Biochemist: The target is a flavodoxin-like domain-containing protein from Mycobacteriaceae, possibly just one domain of it: MKPTVATATPTPRQTGHRPQDRDHATPYKLIVLAPDAAEAVSAAGGLVVDALRAGWRVAIYLESETHVRALEILGATGHALPATFDTESHRPDAVLFAAPMYQRHRGVRRFIADTTRLHGVDVAVWGGTWPAATASVSEFEHRLSSAACAFKHYALKAADTEAPSSTKEVFTGRFHRLIEIEPALPD

The starting design is an 86-residue minibinder: MSEVEEAAEYFVERYKNIIKSSKEEGVDPEEANETVSNLFRRWLRALKKDGNSEFAIRFLKALARKASGDDDTKKAVRKLVEKFTQ

In silico complex, binder last:
């Protein structure tokens, strides 16, 4: 299965065309919004490991900070969900969120709307449908590396979770950068 | 043990990417190394506190094997492993 290619033409992040933006010389940033650590690990823990391996910075924001040690096993840090996000200071390159987070938090709805207007920023949901009837959304299936499987397994154990072990994590949204994390496709 | 070996390779690659990114941002090399050391410390401590000490031990052994070269990344990883096996 091939990754779905996003249709947007973003401003180039690293290769030679950065008109006035020195910030694209910094690591890419992934923001994850989830109810708690167990759900973040279950839905996106493998992608978090593989993103960290690829040099991304990852920040995970939670309604409940129970079992945040599970996120440390992935190599990430969990934070309390703020009432509002400051996108001007901490612009993400990708945002993944659980559908209930969008439904329950006005600050999340505003953040997703603002981020969706940015060019070249991935915005995707799990655990529900894309929240707006916008034009181009697609499904992205991340296949976990063996390292990601191992760390996810131990993180799920730390979160006291019986979530099914899976070699795939699935998201719906717009994709520009996250598809670059995938391992080489088999021939 | 392919999962532990792949996890060790993952750490070396992540270390390399963090150091590269820090250099591009103009961060002092010693500060960048301390940042990685602190992340590694927290990671291993979380595994050990959650009862995954066997995996942590196997992981450290695999890292020691992966760090047996002369490049700067492997030397830094070797110093890190020695720090956590004292």
């Amino acid at each position: 299965m091939k990754p779905t290619v996003a249709t947007a033409t973003p401003t180039p992040r690293q290769t030679g065309h950065r008109p006035q933006d020195r910030d694209h010389a910094t690591p890419y940033k992934l923001i994850v919004l989830a109810p708690d650590a167990a759900e973040a690990v279950s839905a996106a823990g493998g992608l978090v490991v593989d993103a960290l391996r690829a040099g991304w910075r990852v920040a995970i924001y939670l309604e409940s900070e129970t079992h945040v040690r599970a996120l440390e096993i992935l190599g990430a840090t969990g934070h309390a969900l703020p009432a509002t996000f400051d996108t001007e200071s901490h612009r993400p390159d990708a945002v993944l969120f659980a559908a209930p987070m969008y439904q329950r938090h006005r600050g999340v709805r505003r953040f997703i709307a603002d981020t969706t207007r940015l060019h070249g920023v991935d915005v995707a949901v799990w655990g529900g449908t894309w929240p707006a009837a916008t034009a181009s959304v697609s499904e992205f299936e991340h296949r976990l590396s063996s390292a990601a499987c191992a760390f996810k397994h131990y993180a799920l154990k730390a979160a006291d979770t019986e979530a099914p072990s899976s070699t795939k994590e699935v998201f719906t949204g717009r994709f520009h950068r996250l598809i670059e994390i995938e391992p080489a496709l088999p021939d | 043990m392919s999962e532990v070996e792949e996890a060790a390779e993952y750490f070396v690659e992540r270390y390399k990417n963090i150091i590269k990114s820090s250099k591009e941002e103009g961060v002092d090399p010693e500060e960048a190394n301390e940042t990685v050391s602190n992340l590694f410390r927290r990671w291993l401590r979380a595994l050990k506190k959650d009862g995954n000490s066997e995996f942590a031990i196997r992981f450290l052994k695999a890292l020691a094997r992966k760090a047996s070269g002369d490049d700067d990344t492997k030397k830094a990883v070797r110093k890190l492993v020695e720090k956590f096996t004292q």

How does it sit?

Structural biologist: Mainly on its first two helices. Helix 1 lays Tyr10 against the target's Val49, Arg53, Ala147 and Phe151, while Glu13 and Glu25 form salt bridges with the target's Arg53 and Arg57. Helix 2 brings Trp43 and Leu47 onto the target's Ile73, Phe151 and Tyr154. Every structure and binding outcome here is a computer prediction, not a measurement.

Biochemist: The first step is N17Y. Asn17, in helix 1, hydrogen-bonds to the backbone of the target's Arg53 and rests against Gly55. What does tyrosine do?

Structural biologist: It is predicted to bind far worse, and no reliable binding mode emerges. A large ring may not fit so near the target's backbone.

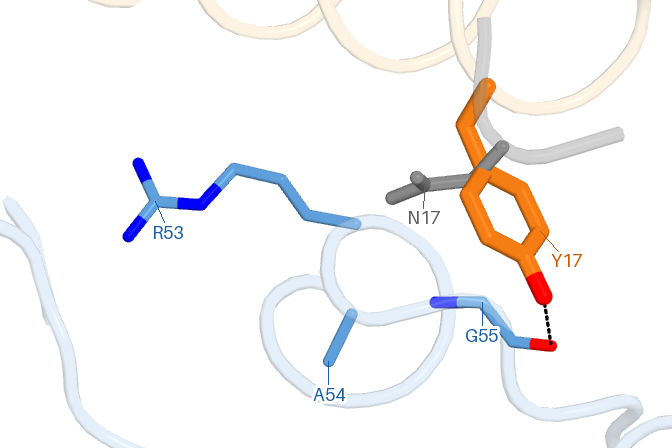
N17Y beside the target's Arg53, Ala54 and Gly55, with the old side chain gray, the new one orange and target residues blue. Each close-up shows one of several predicted models, with close polar atoms joined by dashes; only those that persist from model to model count as bonds in the text.

Biochemist: What about N17Y+W43F? Trp43, in helix 2, contacts the target's Ile73 and Phe151 and hydrogen-bonds to the Ile73 backbone.

Structural biologist: The pair ranks far worse, again without a trustworthy placement. N17Y does that by itself, so we learn little about Phe43.

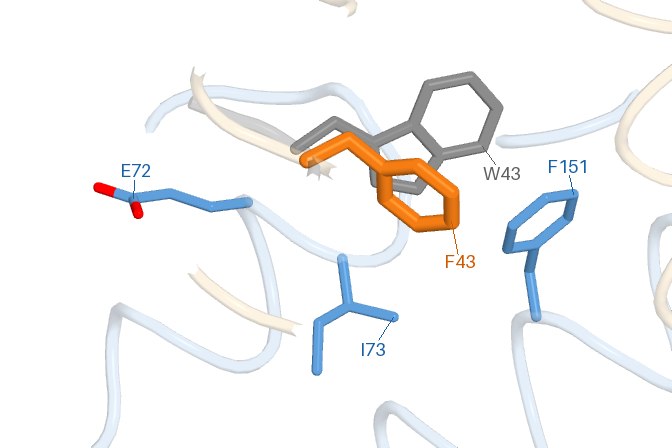
W43F, overlaid on the starting pose, with the target's Glu72, Ile73 and Phe151.

Biochemist: Next is E6D+D50E. Glu6, in helix 1, hydrogen-bonds to the target's Ser146. Asp50, in helix 2, pairs with the target's Arg69 and touches Ala158.

Structural biologist: This is predicted to be strongly deleterious, and where the binder would sit is uncertain. Both charges are kept, so side-chain reach may matter, but the two substitutions can't be separated here.

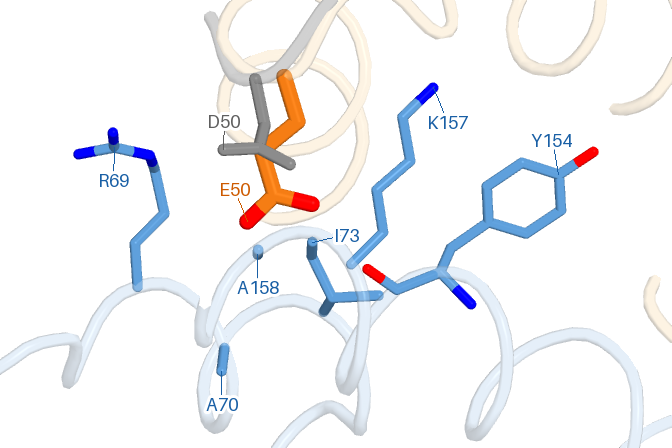
D50E, overlaid on the starting pose, near the target's Arg69, Ile73, Tyr154 and Lys157.

Biochemist: And E6D+L47V? Glu6 has its bond to Ser146, and Leu47, in helix 2, lies against the target's Ile73 and Tyr154.

Structural biologist: That ranks better and becomes the incumbent. The binder shifts: Asp6 forms a salt bridge with the target's Arg53 and a hydrogen bond to the Ala147 backbone, while Val47 keeps only Tyr154. The binder's Tyr10 gains a bond to the target's Leu74 backbone, and Asn17 lets go. The shorter side chains may allow this reseating, though neither can be credited alone. Since E6D is tolerated here, suspicion for the previous step leans toward D50E.

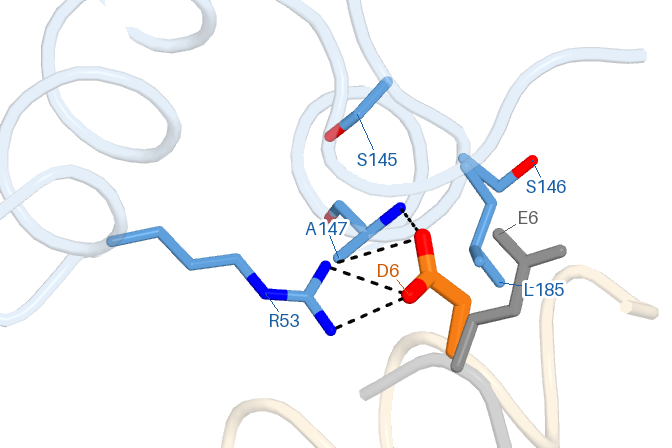
E6D with the target's Arg53, Ser146 and Ala147.

Biochemist: Now R42M+A46H, both in helix 2. Arg42 touches the target's Ile73 and pairs with Glu72, but also lies close to the like-charged Arg69. Ala46 rests on the target's Tyr154.

Structural biologist: The variant is predicted to bind much worse. Met42 still touches Arg69 and Ile73 but cannot form the salt bridge, and His46 meets Ala158 instead of Tyr154. The lost charge pair or the added bulk could outweigh any relief from repulsion.

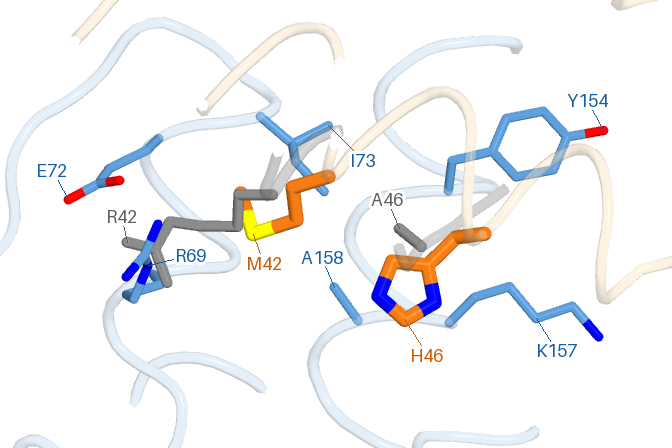
R42M+A46H with the target's Arg69, Glu72, Ile73, Tyr154 and Ala158.

Biochemist: What about W43F alone? In the incumbent, Trp43 sits against the target's Ile73, Phe151 and Tyr154.

Structural biologist: It ranks far better and is carried forward. Phe43 keeps all three partners, while the binder's Glu9 gains a salt bridge to the target's Arg53 and its Asn52 a hydrogen bond to Tyr154. Tryptophan's backbone bond is already gone in the shifted pose, so a smaller, wholly nonpolar ring probably fits at little cost. Its earlier pairing with N17Y, on the starting design, gave no sign of this.

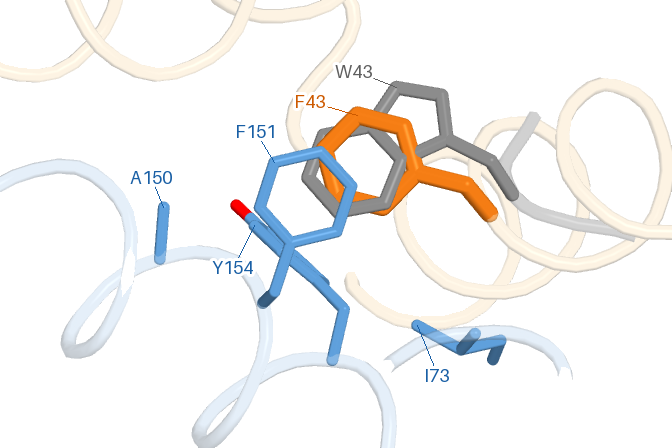
W43F among the target's Ile73, Ala150, Phe151 and Tyr154.

Biochemist: Then L39R. Leu39, in helix 2, contacts the target's Ile73.

Structural biologist: Arginine is predicted to be deleterious. It reaches the target's Glu72 and Gly75, but forms no salt bridge and leaves Ile73. It seems to give up a hydrophobic contact for little return.

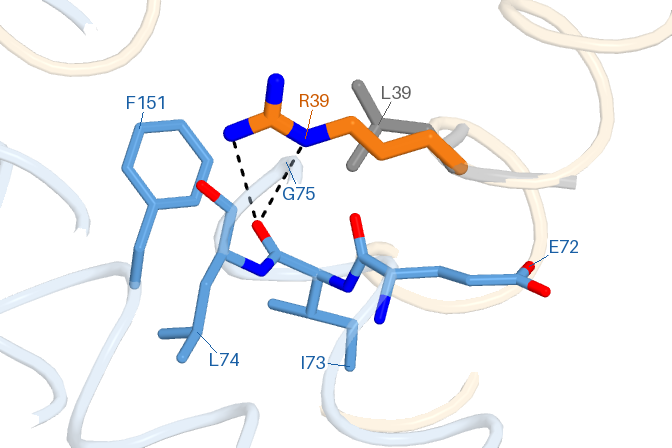
L39R near the target's Glu72, Ile73 and Gly75.

Biochemist: How does Y10P fare? Tyr10 lies against the target's Val49, Arg53 and Phe151 and bonds to the Leu74 backbone.

Structural biologist: It ranks far worse, with no dependable model of the complex. Proline removes both ring and hydroxyl, and lacking a backbone NH, it probably disrupts helix 1 too.

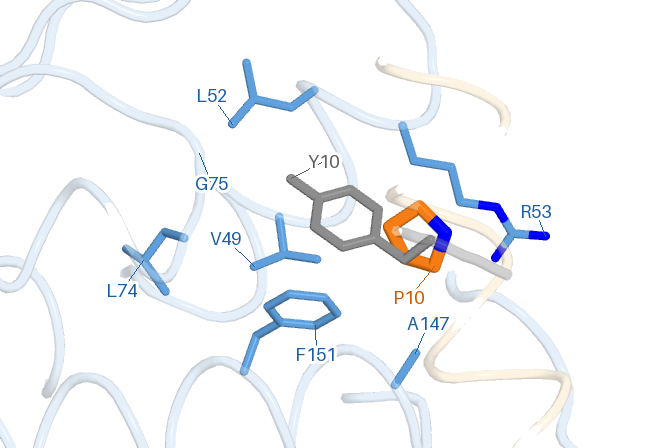
Y10P with the target's Val49, Arg53, Leu74 and Phe151.

Biochemist: And D6N? Asp6 pairs with the target's Arg53, touches Ser146 and Ala147, and bonds to the Ala147 backbone.

Structural biologist: Predicted binding is much worse. Asn6 bonds to Ser146 and still touches Ala147, but the backbone bond is lost, as are the salt bridges to Arg53 from both this position and the binder's Glu9. The two side chains are nearly the same size, which points to the negative charge as the important feature.

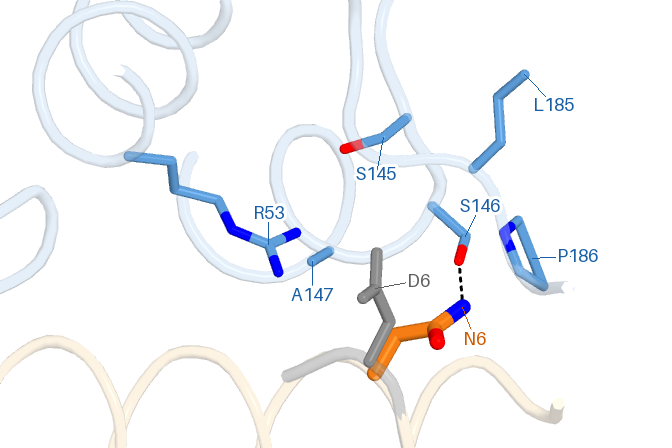
D6N beside the target's Arg53, Ser146 and Ala147.

Biochemist: Next, L39H, replacing the leucine that touches the target's Ile73.

Structural biologist: That is predicted to be about neutral, so the incumbent stays. His39 hydrogen-bonds to the target's backbone at Ile73, Leu74 and Gly75, but the binder's Tyr10 loses its bond to Leu74 and Glu9 its salt bridge. Gains and losses may cancel, especially as polar groups must shed water to form such bonds.

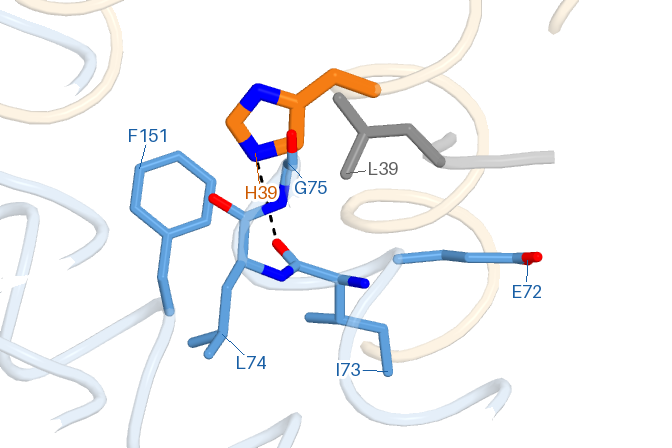
L39H with the target's Ile73, Leu74 and Gly75.

Biochemist: What of R42Y+F43N? Arg42 contacts the target's Arg69, Glu72 and Ile73, and Phe43 contacts Ile73, Phe151 and Tyr154.

Structural biologist: Together they rank far worse, and no convincing arrangement is found. A salt-bridge partner disappears and a small amide faces a hydrophobic patch. Either could be responsible.

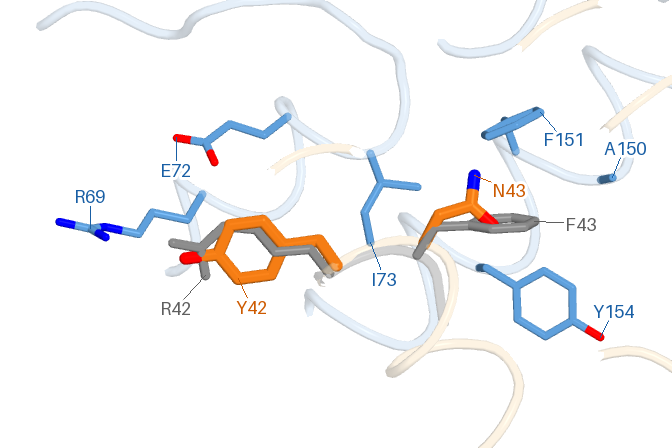
R42Y+F43N, overlaid on the incumbent's pose, with the target's Arg69, Glu72, Ile73, Phe151 and Tyr154.

Biochemist: Now D50N. In the incumbent, Asp50 pairs with the target's Lys157, hydrogen-bonds to His153 and touches Tyr154.

Structural biologist: It is predicted to bind worse. Asn50 merely touches Lys157, and the binder's Lys49 and Glu9 also lose salt bridges. Charge probably helps here, although the D50E pair suggests that length may count as well.

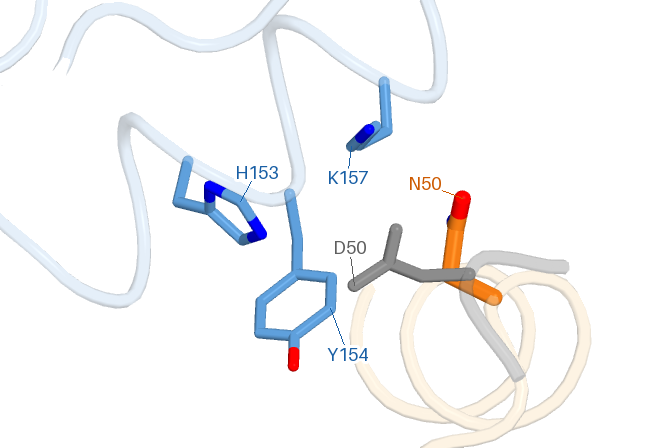
D50N near the target's His153, Tyr154 and Lys157.

Biochemist: And F43M, changing the ring that meets the target's Ile73, Phe151 and Tyr154?

Structural biologist: Methionine is predicted to be highly deleterious. It keeps only Phe151, and the binder's Leu39 loses Ile73 too. Being hydrophobic is apparently not enough, as a flexible chain covers this patch less well than a flat ring.

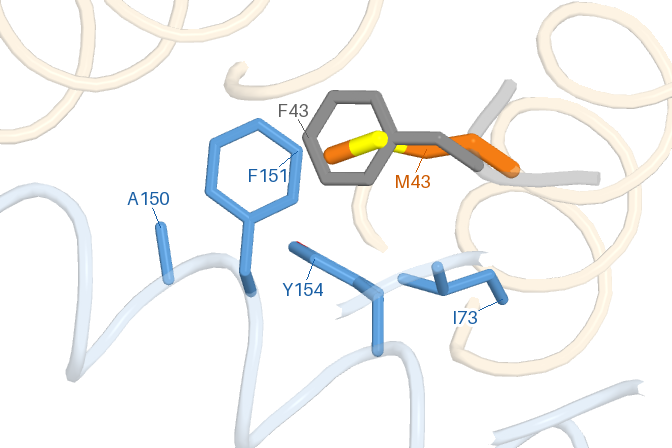
F43M among the target's Ile73, Phe151 and Tyr154.

Biochemist: What does A7D do? Ala7, in helix 1, sits against the target's Phe151.

Structural biologist: The design ranks far worse and has no credible docked position. Aspartate likely forces a larger, charged group against an aromatic surface suited to a methyl.

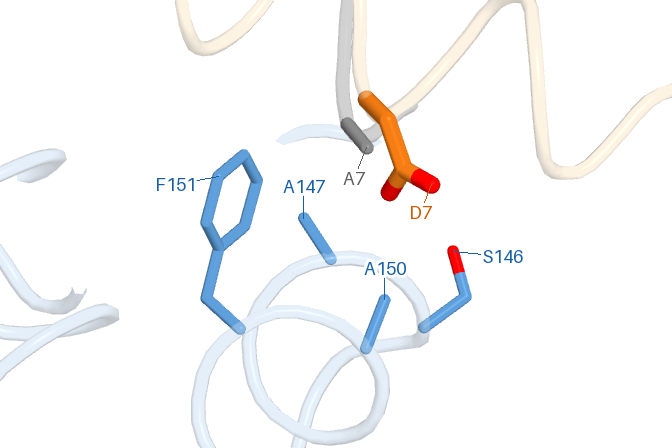
A7D with the target's Ala147, Ala150 and Phe151.

Biochemist: Then E3V. Glu3, at the start of helix 1, touches the target's Ser146 and Ala150 and bonds to the Ala150 backbone.

Structural biologist: It ranks worse. Val3 retains only Ser146, and the binder's Asp50 loses its bond to the target's His153. Valine presumably lacks the reach and polarity needed here, and it is also a poorer helix former.

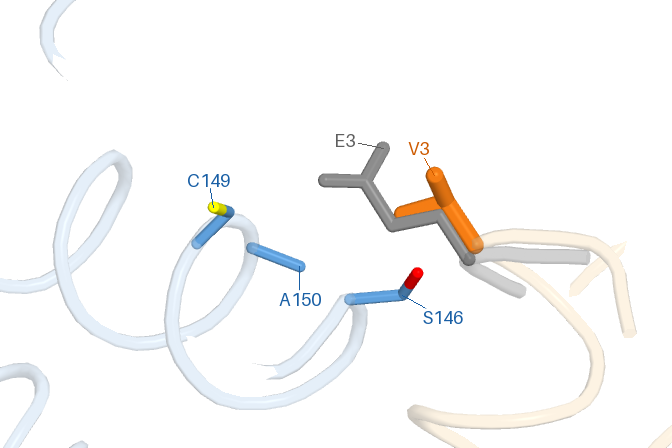
E3V beside the target's Ser146, Cys149 and Ala150.

Biochemist: What about L39F? Leu39 still has just the target's Ile73 as a partner.

Structural biologist: Phenylalanine is predicted to be beneficial, and this becomes the incumbent. Phe39 keeps Ile73 and adds the target's Leu74, Gly75 and Phe151, though the binder's Lys49 loses a salt bridge and Asp50 a hydrogen bond. Broader nonpolar coverage is the likely gain, which fits the series: charged arginine ranks worse than leucine, the polar histidine ring level, and the nonpolar ring better.

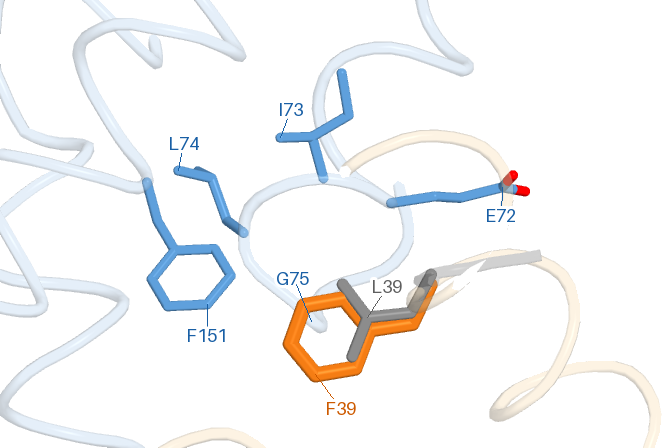
L39F with the target's Ile73, Leu74, Gly75 and Phe151.

Biochemist: Which design is best overall?

Structural biologist: The one carrying E6D+L39F+W43F+L47V. It is predicted to bind far better than the start, with a confidently modelled interface: MSEVEDAAEYFVERYKNIIKSSKEEGVDPEEANETVSNFFRRFLRAVKKDGNSEFAIRFLKALARKASGDDDTKKAVRKLVEKFTQ

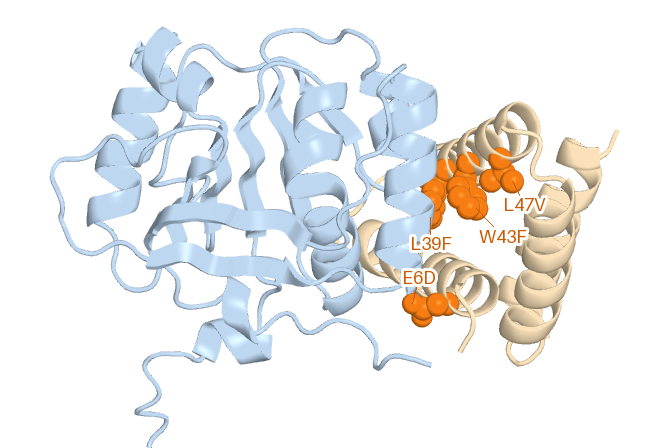
The final complex, with the target pale blue, the binder pale orange and side chains that differ from the start as orange spheres.

Biochemist: So what does this target want from a binder?

Structural biologist: The predictions favor nonpolar cover for the target's Ile73, Phe151 and Tyr154. Phenylalanine does best among the residues tried at binder positions 39 and 43. Around them sit Tyr10, spanning the target's Val49, Arg53 and Phe151, and the small Ala7, Ala46 and Val47, though the last two are never varied alone.

At the edges, they favor acids facing the target's basic residues: Asp6 at Arg53, joined by Glu9 and Glu13, and Asp50 at Lys157. Glu3 is worth keeping, and probably Arg42 opposite the target's Glu72.

They disfavor neutralizing either aspartate, charged residues at 7 or 39, proline at 10, methionine at 43 and, at least in the starting pose, tyrosine at 17. Extra hydrogen bonds alone do not ensure better predicted binding.